# Nanobody substitutions against a Shinella DUF3606 protein

The target is a DUF3606 domain-containing protein from unclassified Shinella.

Target sequence: MRQRAGSTMGHARLIYSVDEFADRYSLPLDEAADYHRRFGPDRDELDAFMATKAEADANRARLRRWKN

Starting nanobody, numbered sequentially along the chain: QVQLVESGGGSVQAGGSLRLSCAASGNIDSIRVMGWFRQAPGKEREGVAALHTYFGLPYYADSVKGRFTVSLDNAKNTVYLQMNSLKPEDTALYYCAAGVFLRGRPVLDPNTYKYWGQGTQVTVSA

Predicted starting complex, target first:
Amino acid sequence: MRQRAGSTMGHARLIYSVDEFADRYSLPLDEAADYHRRFGPDRDELDAFMATKAEADANRARLRRWKN
Amino acid sequence: QVQLVESGGGSVQAGGSLRLSCAASGNIDSIRVMGWFRQAPGKEREGVAALHTYFGLPYYADSVKGRFTVSLDNAKNTVYLQMNSLKPEDTALYYCAAGVFLRGRPVLDPNTYKYWGQGTQVTVSA
Repeated sequence: MRQRAGSTMGHARLIYSVDEFADRYSLPLDEAADYHRRFGPDRDELDAFMATKAEADANRARLRRWKN
Repeated sequence: QVQLVESGGGSVQAGGSLRLSCAASGNIDSIRVMGWFRQAPGKEREGVAALHTYFGLPYYADSVKGRFTVSLDNAKNTVYLQMNSLKPEDTALYYCAAGVFLRGRPVLDPNTYKYWGQGTQVTVSA
């Protein structure tokens, strides 16, 4: 069976679909589609983008507390 | 293709300040990170500062934290390195670099970067 021959596994390791990406990071579908178009479809690139986003979000939270 | 042109290098006494500029042109929408690197004679090129272009998130080497500030002017497609409280050990050829793929690589690692400028000399005398 071609799907069991590893080609499907290779795609799953290398890229996200928009739906997989949205699911992985609990994103609204329109937001996931925008990031996927701009920075994807590579899993490594989208994972790196989301890690950086988490870091940026954390920095904004610290800044807000400092300015309260 | 991305072209990077540095400027603003020069000579200054210790304690002084310089501002380096890096003008980017070409396919700049592909740029994910802009970095500043330096290389002193007989030493390896080392990361100084970097800026994630989408989030505006800066990164600094420990040796320059609190003294150097990286920033971006989107209207001019230009990245700056403000260097304050300069020391003789900051003397080096300073390079601007642009990365298009991060792939989880460290942003202060020169291997993260695809495009490089020609460099601008900074000399800090005691």

All structures and outcomes here come from comparing computed predictions, not from measurements.

## The CDR2 and CDR3 contacts

Design 1 introduces H52Y and R105L, which together strengthen predicted binding. In CDR2, Tyr52 rests against target Thr52 as histidine did, and its larger ring may cover that residue better. CDR3 position 105 has no stable target contact before or after. Binder Tyr54 also gains contact with target Arg38, and binder Leu102 with target Phe39. Neither substitution can be credited alone, and both enter the working design.

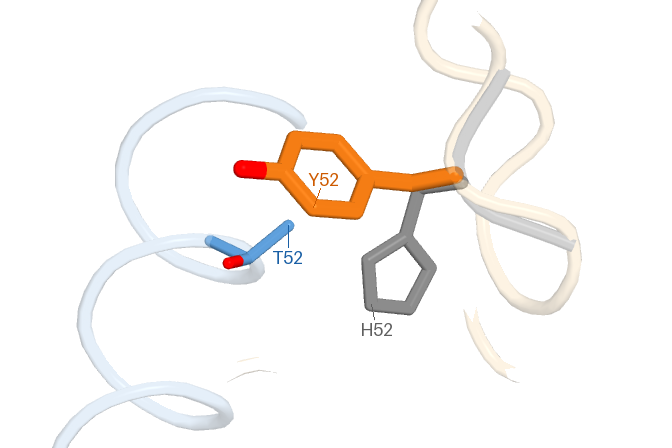
H52Y beside target Thr52, with the old side chain in gray, the new one in orange and the target in blue. These views use one predicted model apiece and draw its polar contacts as dashes; the text counts only contacts that most of the models share.

Design 2 makes the CDR3 substitutions F101S, L102F and K114N, and the predicted outcome is a large improvement. Ser101 hydrogen-bonds to target Glu45, plausibly a better partner for a carboxylate than the old phenyl ring. Phe102 keeps leucine's contacts with target Phe39, Glu45 and Phe49, including a backbone hydrogen bond to Glu45, and extends to Ala48 and Thr52. Binder position 114 stays out of steady contact.

The gain comes although binder Arg32 loses its hydrogen bond to the target Arg38 backbone, and binder Arg103 loses a salt bridge to target Asp42 and a backbone hydrogen bond to Glu45. All three substitutions are carried forward.

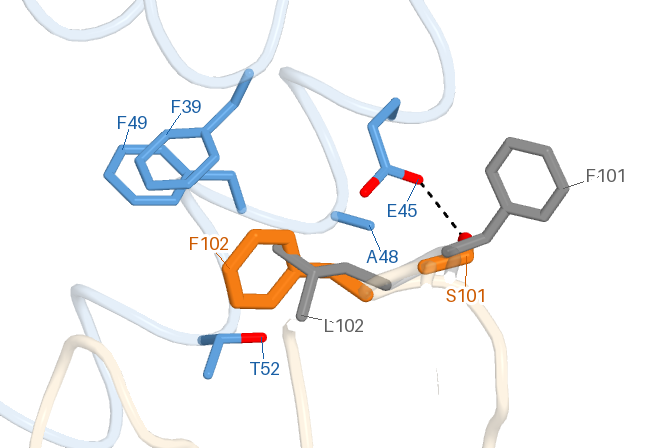
L102F and F101S with target Phe39, Glu45, Ala48, Phe49 and Thr52.

In design 3, computed affinity following Y52N turns out much lower. The short, polar asparagine only grazes target Thr52, and binder Tyr54 loses a contact with target Tyr35. This suggests that position 52 needs the reach and broad face of a ring, and Tyr52 stays.

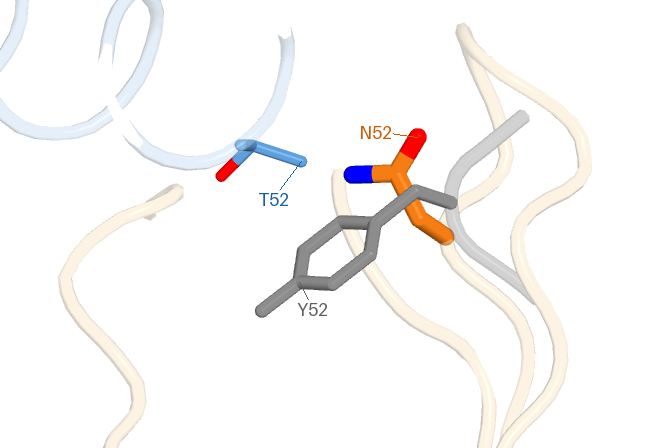
Y52N next to target Thr52.

Design 4, with R32Q and F102Y, binds far less favorably than the working design in the modelled complex. Gln32 in CDR1 still lies against target Phe39, and Tyr102 keeps all of phenylalanine's partners. The contacts do not explain the drop, though burying a hydroxyl or removing a positive charge could be costly. The pair is set aside.

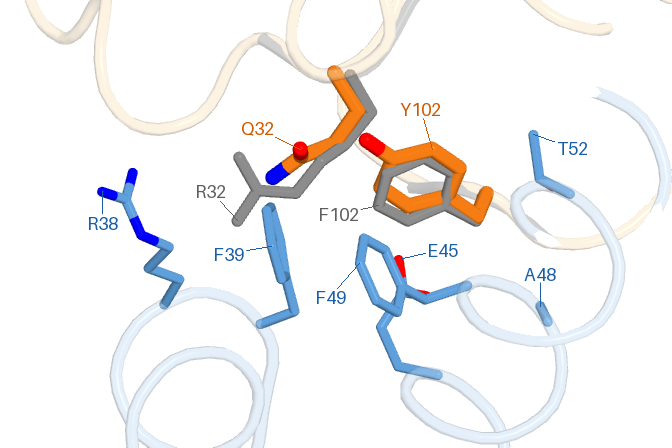
F102Y and R32Q with target Arg38, Phe39, Glu45, Ala48, Phe49 and Thr52.

Predicted affinity for design 5, F102M with R103K, falls steeply. Met102 keeps the backbone hydrogen bond to target Glu45 but no longer packs against it. Lys103 trades arginine's salt bridges with target Asp44 and Glu45 for one with Asp42, and loses Ala48. The binder shifts, perhaps because these flexible chains seat CDR3 less firmly. Neither substitution is kept.

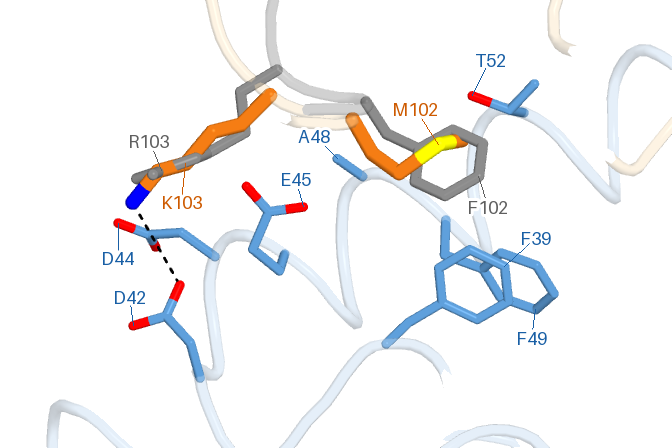
F102M and R103K among target residues including Phe39, Asp42, Asp44, Glu45 and Phe49.

## Loop residues along the target helices

In design 6, F55E, G56S and L57K greatly weaken predicted binding. Beforehand, binder Phe55 covers target Phe49, Thr52, Lys53 and Ala56, while binder Leu57 meets target Glu55, Ala56 and Asn59. Gly56, between them in CDR2, has no lasting contact. The variant cannot be placed reliably, so its contacts are unknown, but charged groups probably suit this packing surface poorly. It is discarded.

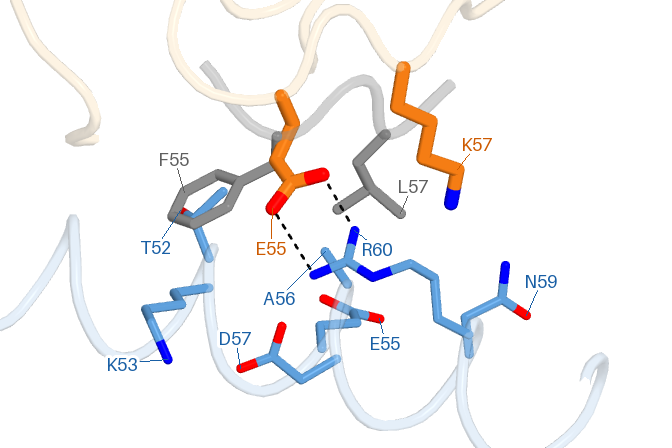
F55E and L57K with target residues including Thr52, Lys53, Glu55, Ala56 and Asn59.

Design 7 combines Y54N, V100T and F102L, and the computed result is a large decline. It replaces binder Tyr54, which lies across target Tyr35, Arg38, Phe39 and Phe49, along with the Phe102 ring and a valine that only brushes target Glu45. No dependable binding arrangement emerges. Losing both rings is a plausible cause, and the working design stands.

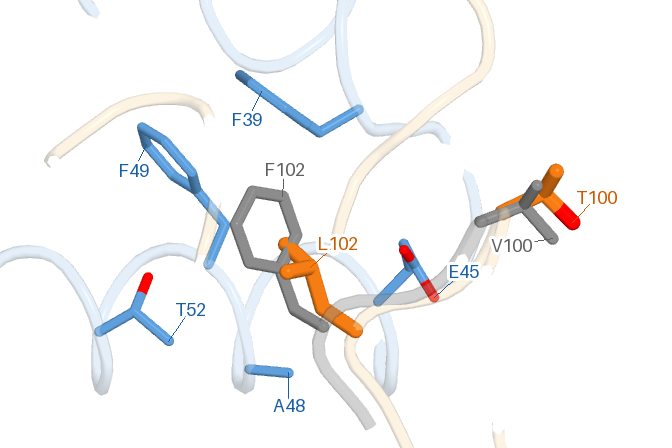
F102L and V100T with target Phe39, Glu45, Ala48, Phe49 and Thr52.

Expected affinity after Y59F, F102L and R103K, in design 8, is much lower. Without the hydroxyl, CDR2 residue 59 still touches target Glu55 but cannot hydrogen-bond to it. Leu102 gives up packing with target Phe39, Glu45 and Thr52, and Lys103 again pairs with target Asp42 in place of Asp44 and Glu45. Any of these losses may contribute, and nothing is retained.

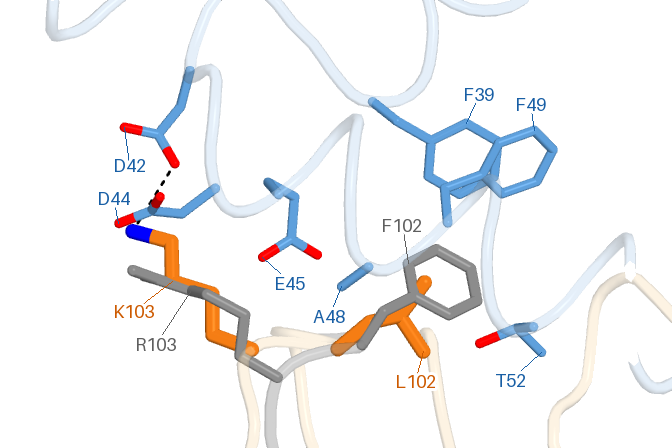
F102L and R103K with target residues including Phe39, Asp42, Asp44, Glu45 and Thr52.

## CDR3 and its surroundings

Design 9 carries G99R alone and is modelled to bind more favorably than the working design. Neither glycine nor arginine at this CDR3 position holds a steady target contact, so the contacts do not explain the gain. Arginine might restrict the loop's flexibility or add distant attraction to the target's acidic residues. Arg99 joins the working design.

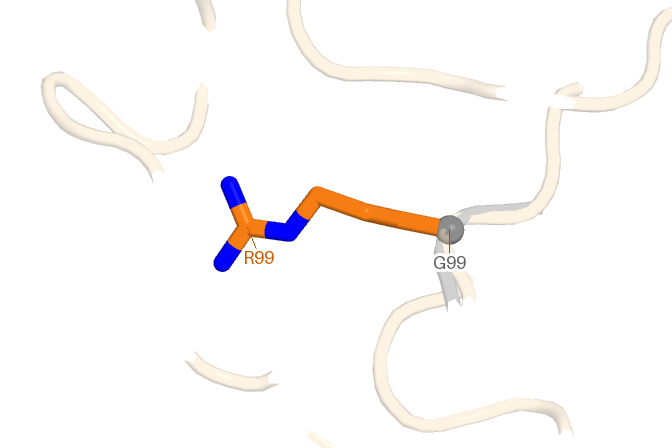
G99R, with no target residue close enough to be drawn.

Predicted affinity for design 10, with Y54G, F102W and R103Y, goes down. Gly54 has no side chain to cover target Phe39 and Phe49, while Trp102 preserves phenylalanine's contacts. Tyr103 touches target Asp44 and Ala48 and makes a backbone hydrogen bond to Glu45, but cannot keep the Asp44 salt bridge. Lost packing and charge pairing may outweigh the new contacts, and the variant is dropped.

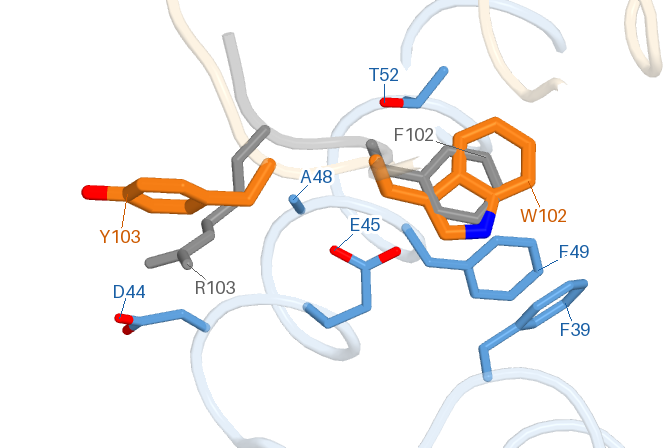
F102W and R103Y with target Phe39, Asp44, Glu45, Ala48, Phe49 and Thr52.

In design 11, Y52L, V100I and R103F sharply weaken modelled binding. Leu52 still meets target Thr52, and Ile100, like valine, hardly reaches target Glu45. Phe103 exchanges the salt bridge with target Asp44 for contact with Ala48. The binder moves, its Leu57 leaving target Glu55 and its Arg32 pairing with target Glu45. The lost charge at 103 or the lost ring at 52 could be responsible, and none of the three is kept.

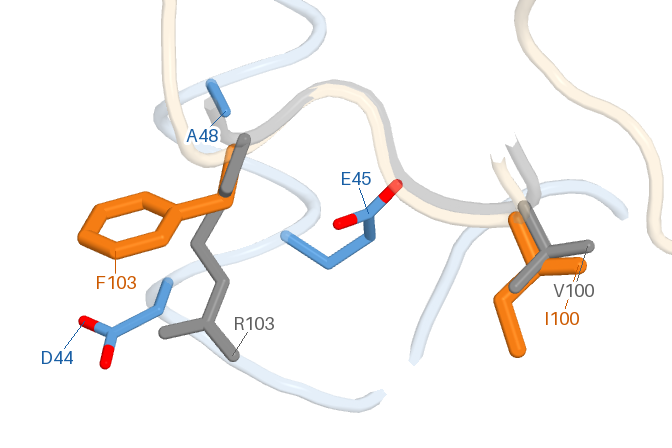
R103F and V100I near target Asp44, Glu45 and Ala48.

## Around target Phe39 and Phe49

Design 12 makes the single substitution R32L, and the predicted outcome is a decline. Leucine sits against target Phe39 just as arginine does, so the contacts offer no clear cause. Arginine's length or its charge near target Glu45 may matter, and it stays.

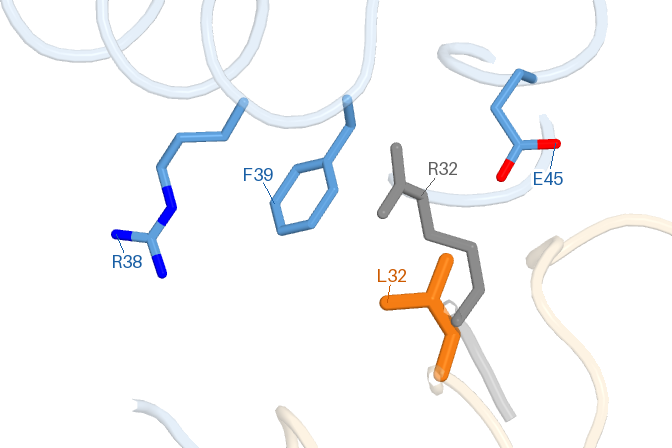
R32L beside target Arg38, Phe39 and Glu45.

With Y54K and L57I in design 13, computed affinity turns out far lower. In the working design, Tyr54 lies on target Phe39 and Phe49, and Leu57 on target Glu55, Ala56 and Asn59. The variant has no trustworthy placement to compare. A charge beside aromatic rings may be unfavorable, as may isoleucine's different branching, and both are rejected.

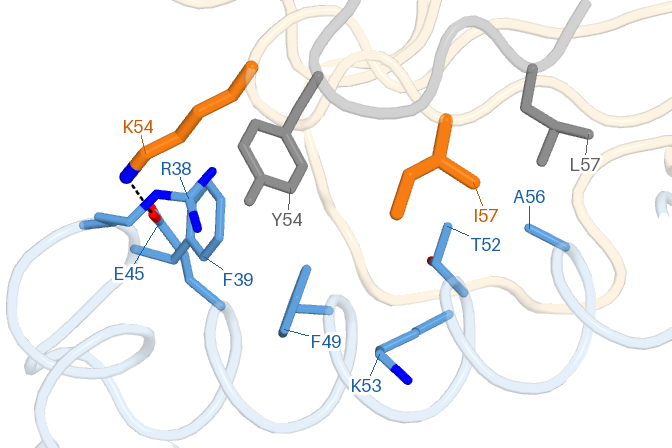
L57I and Y54K with target residues including Phe39, Phe49, Thr52 and Ala56.

Design 14, with R32L, F102L and R103H, is predicted to bind far less favorably than the working design. Leu32 stays on target Phe39, but Leu102 packs only against target Phe49. His103 hydrogen-bonds to target Glu45 and lacks the Asp44 salt bridge. As the binder repositions, its Ser101 loses the hydrogen bond to target Glu45. CDR3 appears less well seated, and the variant is not adopted.

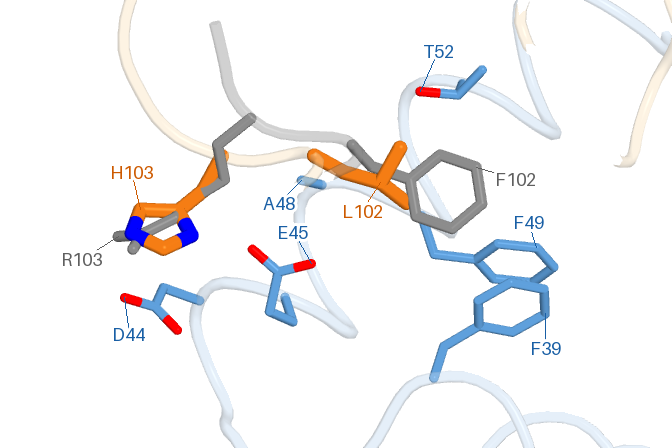
F102L and R103H with target Phe39, Asp44, Glu45, Ala48, Phe49 and Thr52.

Predicted affinity for design 15, F102I alone, drops sharply. Ile102 keeps target Phe39, Ala48 and Phe49 and the backbone hydrogen bond to Glu45, but loses packing with Glu45 and Thr52. Renewed bonds from binder Arg32 to the target Arg38 backbone and from binder Arg103 to target Asp42 do not compensate. This isolated change suggests that the site needs phenylalanine's flat shape as well as its hydrophobicity, and Phe102 remains.

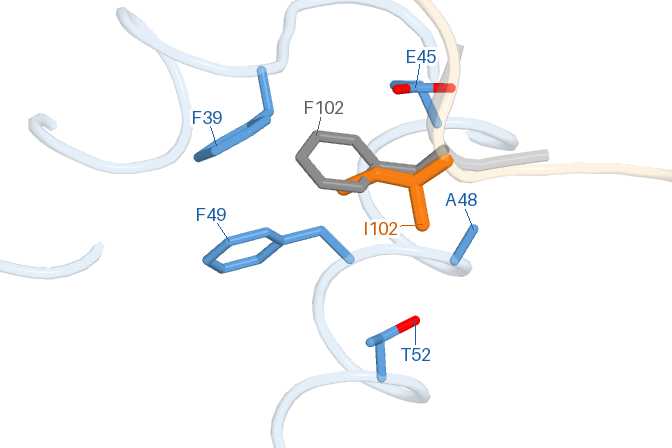
F102I with target Phe39, Glu45, Ala48, Phe49 and Thr52.

In design 16, F55E, Y59K and S101K greatly weaken expected binding. Binder Glu55 leaves the patch around target Phe49 and forms a salt bridge with target Arg60, while binder Lys59 forms one with target Glu55. Lys101 touches target Glu45 without serine's hydrogen bond, and binder Tyr54 loses target Phe39. The new charge pairs apparently cannot repay these losses, so the working design is unchanged.

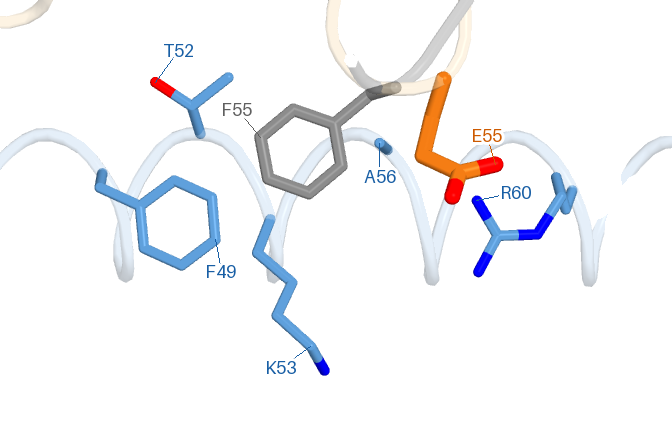
F55E with target Phe49, Thr52, Lys53, Ala56 and Arg60.

Design 17 pairs Y54F with F102L, and the modelled outcome is a large decline. Phe54 keeps target Phe39 and Phe49 and adds Arg38. Leu102 loses packing with target Glu45 and Thr52, as isoleucine does. That resemblance points toward position 102, although the missing hydroxyl at 54 may also count. Neither is kept.

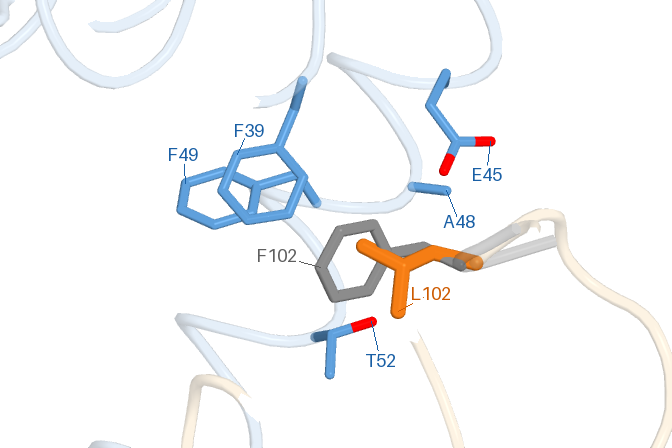
F102L with target Phe39, Glu45, Ala48, Phe49 and Thr52.

## The interface as a whole

The best overall is design 9, which carries H52Y, G99R, F101S, L102F, R105L and K114N. It is predicted to bind far better than the starting nanobody, with a confidently modelled interface.

Final sequence: QVQLVESGGGSVQAGGSLRLSCAASGNIDSIRVMGWFRQAPGKEREGVAALYTYFGLPYYADSVKGRFTVSLDNAKNTVYLQMNSLKPEDTALYYCAARVSFRGLPVLDPNTYNYWGQGTQVTVSA

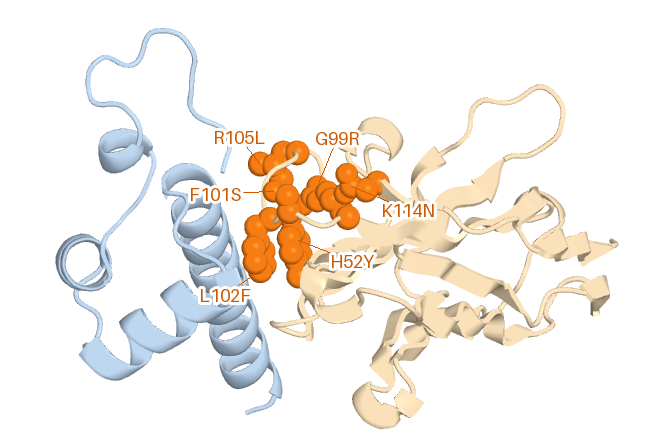
The final complex, with the target pale blue, the binder pale orange and side chains that differ from the start as orange spheres.

The predictions favor aromatic coverage of the target's helical face around Phe39, Phe49 and Thr52. The clearest cases are binder Phe102 and Tyr52, each supported by a single substitution. Binder Tyr54, Phe55 and Leu57 extend the packing, though they are only changed in combinations. At the acidic edge, the favored arrangement is a small hydrogen-bond donor, Ser101, facing target Glu45, and Arg103 facing target Asp44. Arginine is also preferred at binder positions 32 and 99, for reasons the contacts leave open.

The predictions disfavor aliphatic replacements for binder Phe102, and variants with tyrosine or tryptophan there also fall short, though alongside other changes. They likewise argue against a short polar residue at binder position 52 and against exchanging CDR2's packing side chains for charged ones, even when new salt bridges form.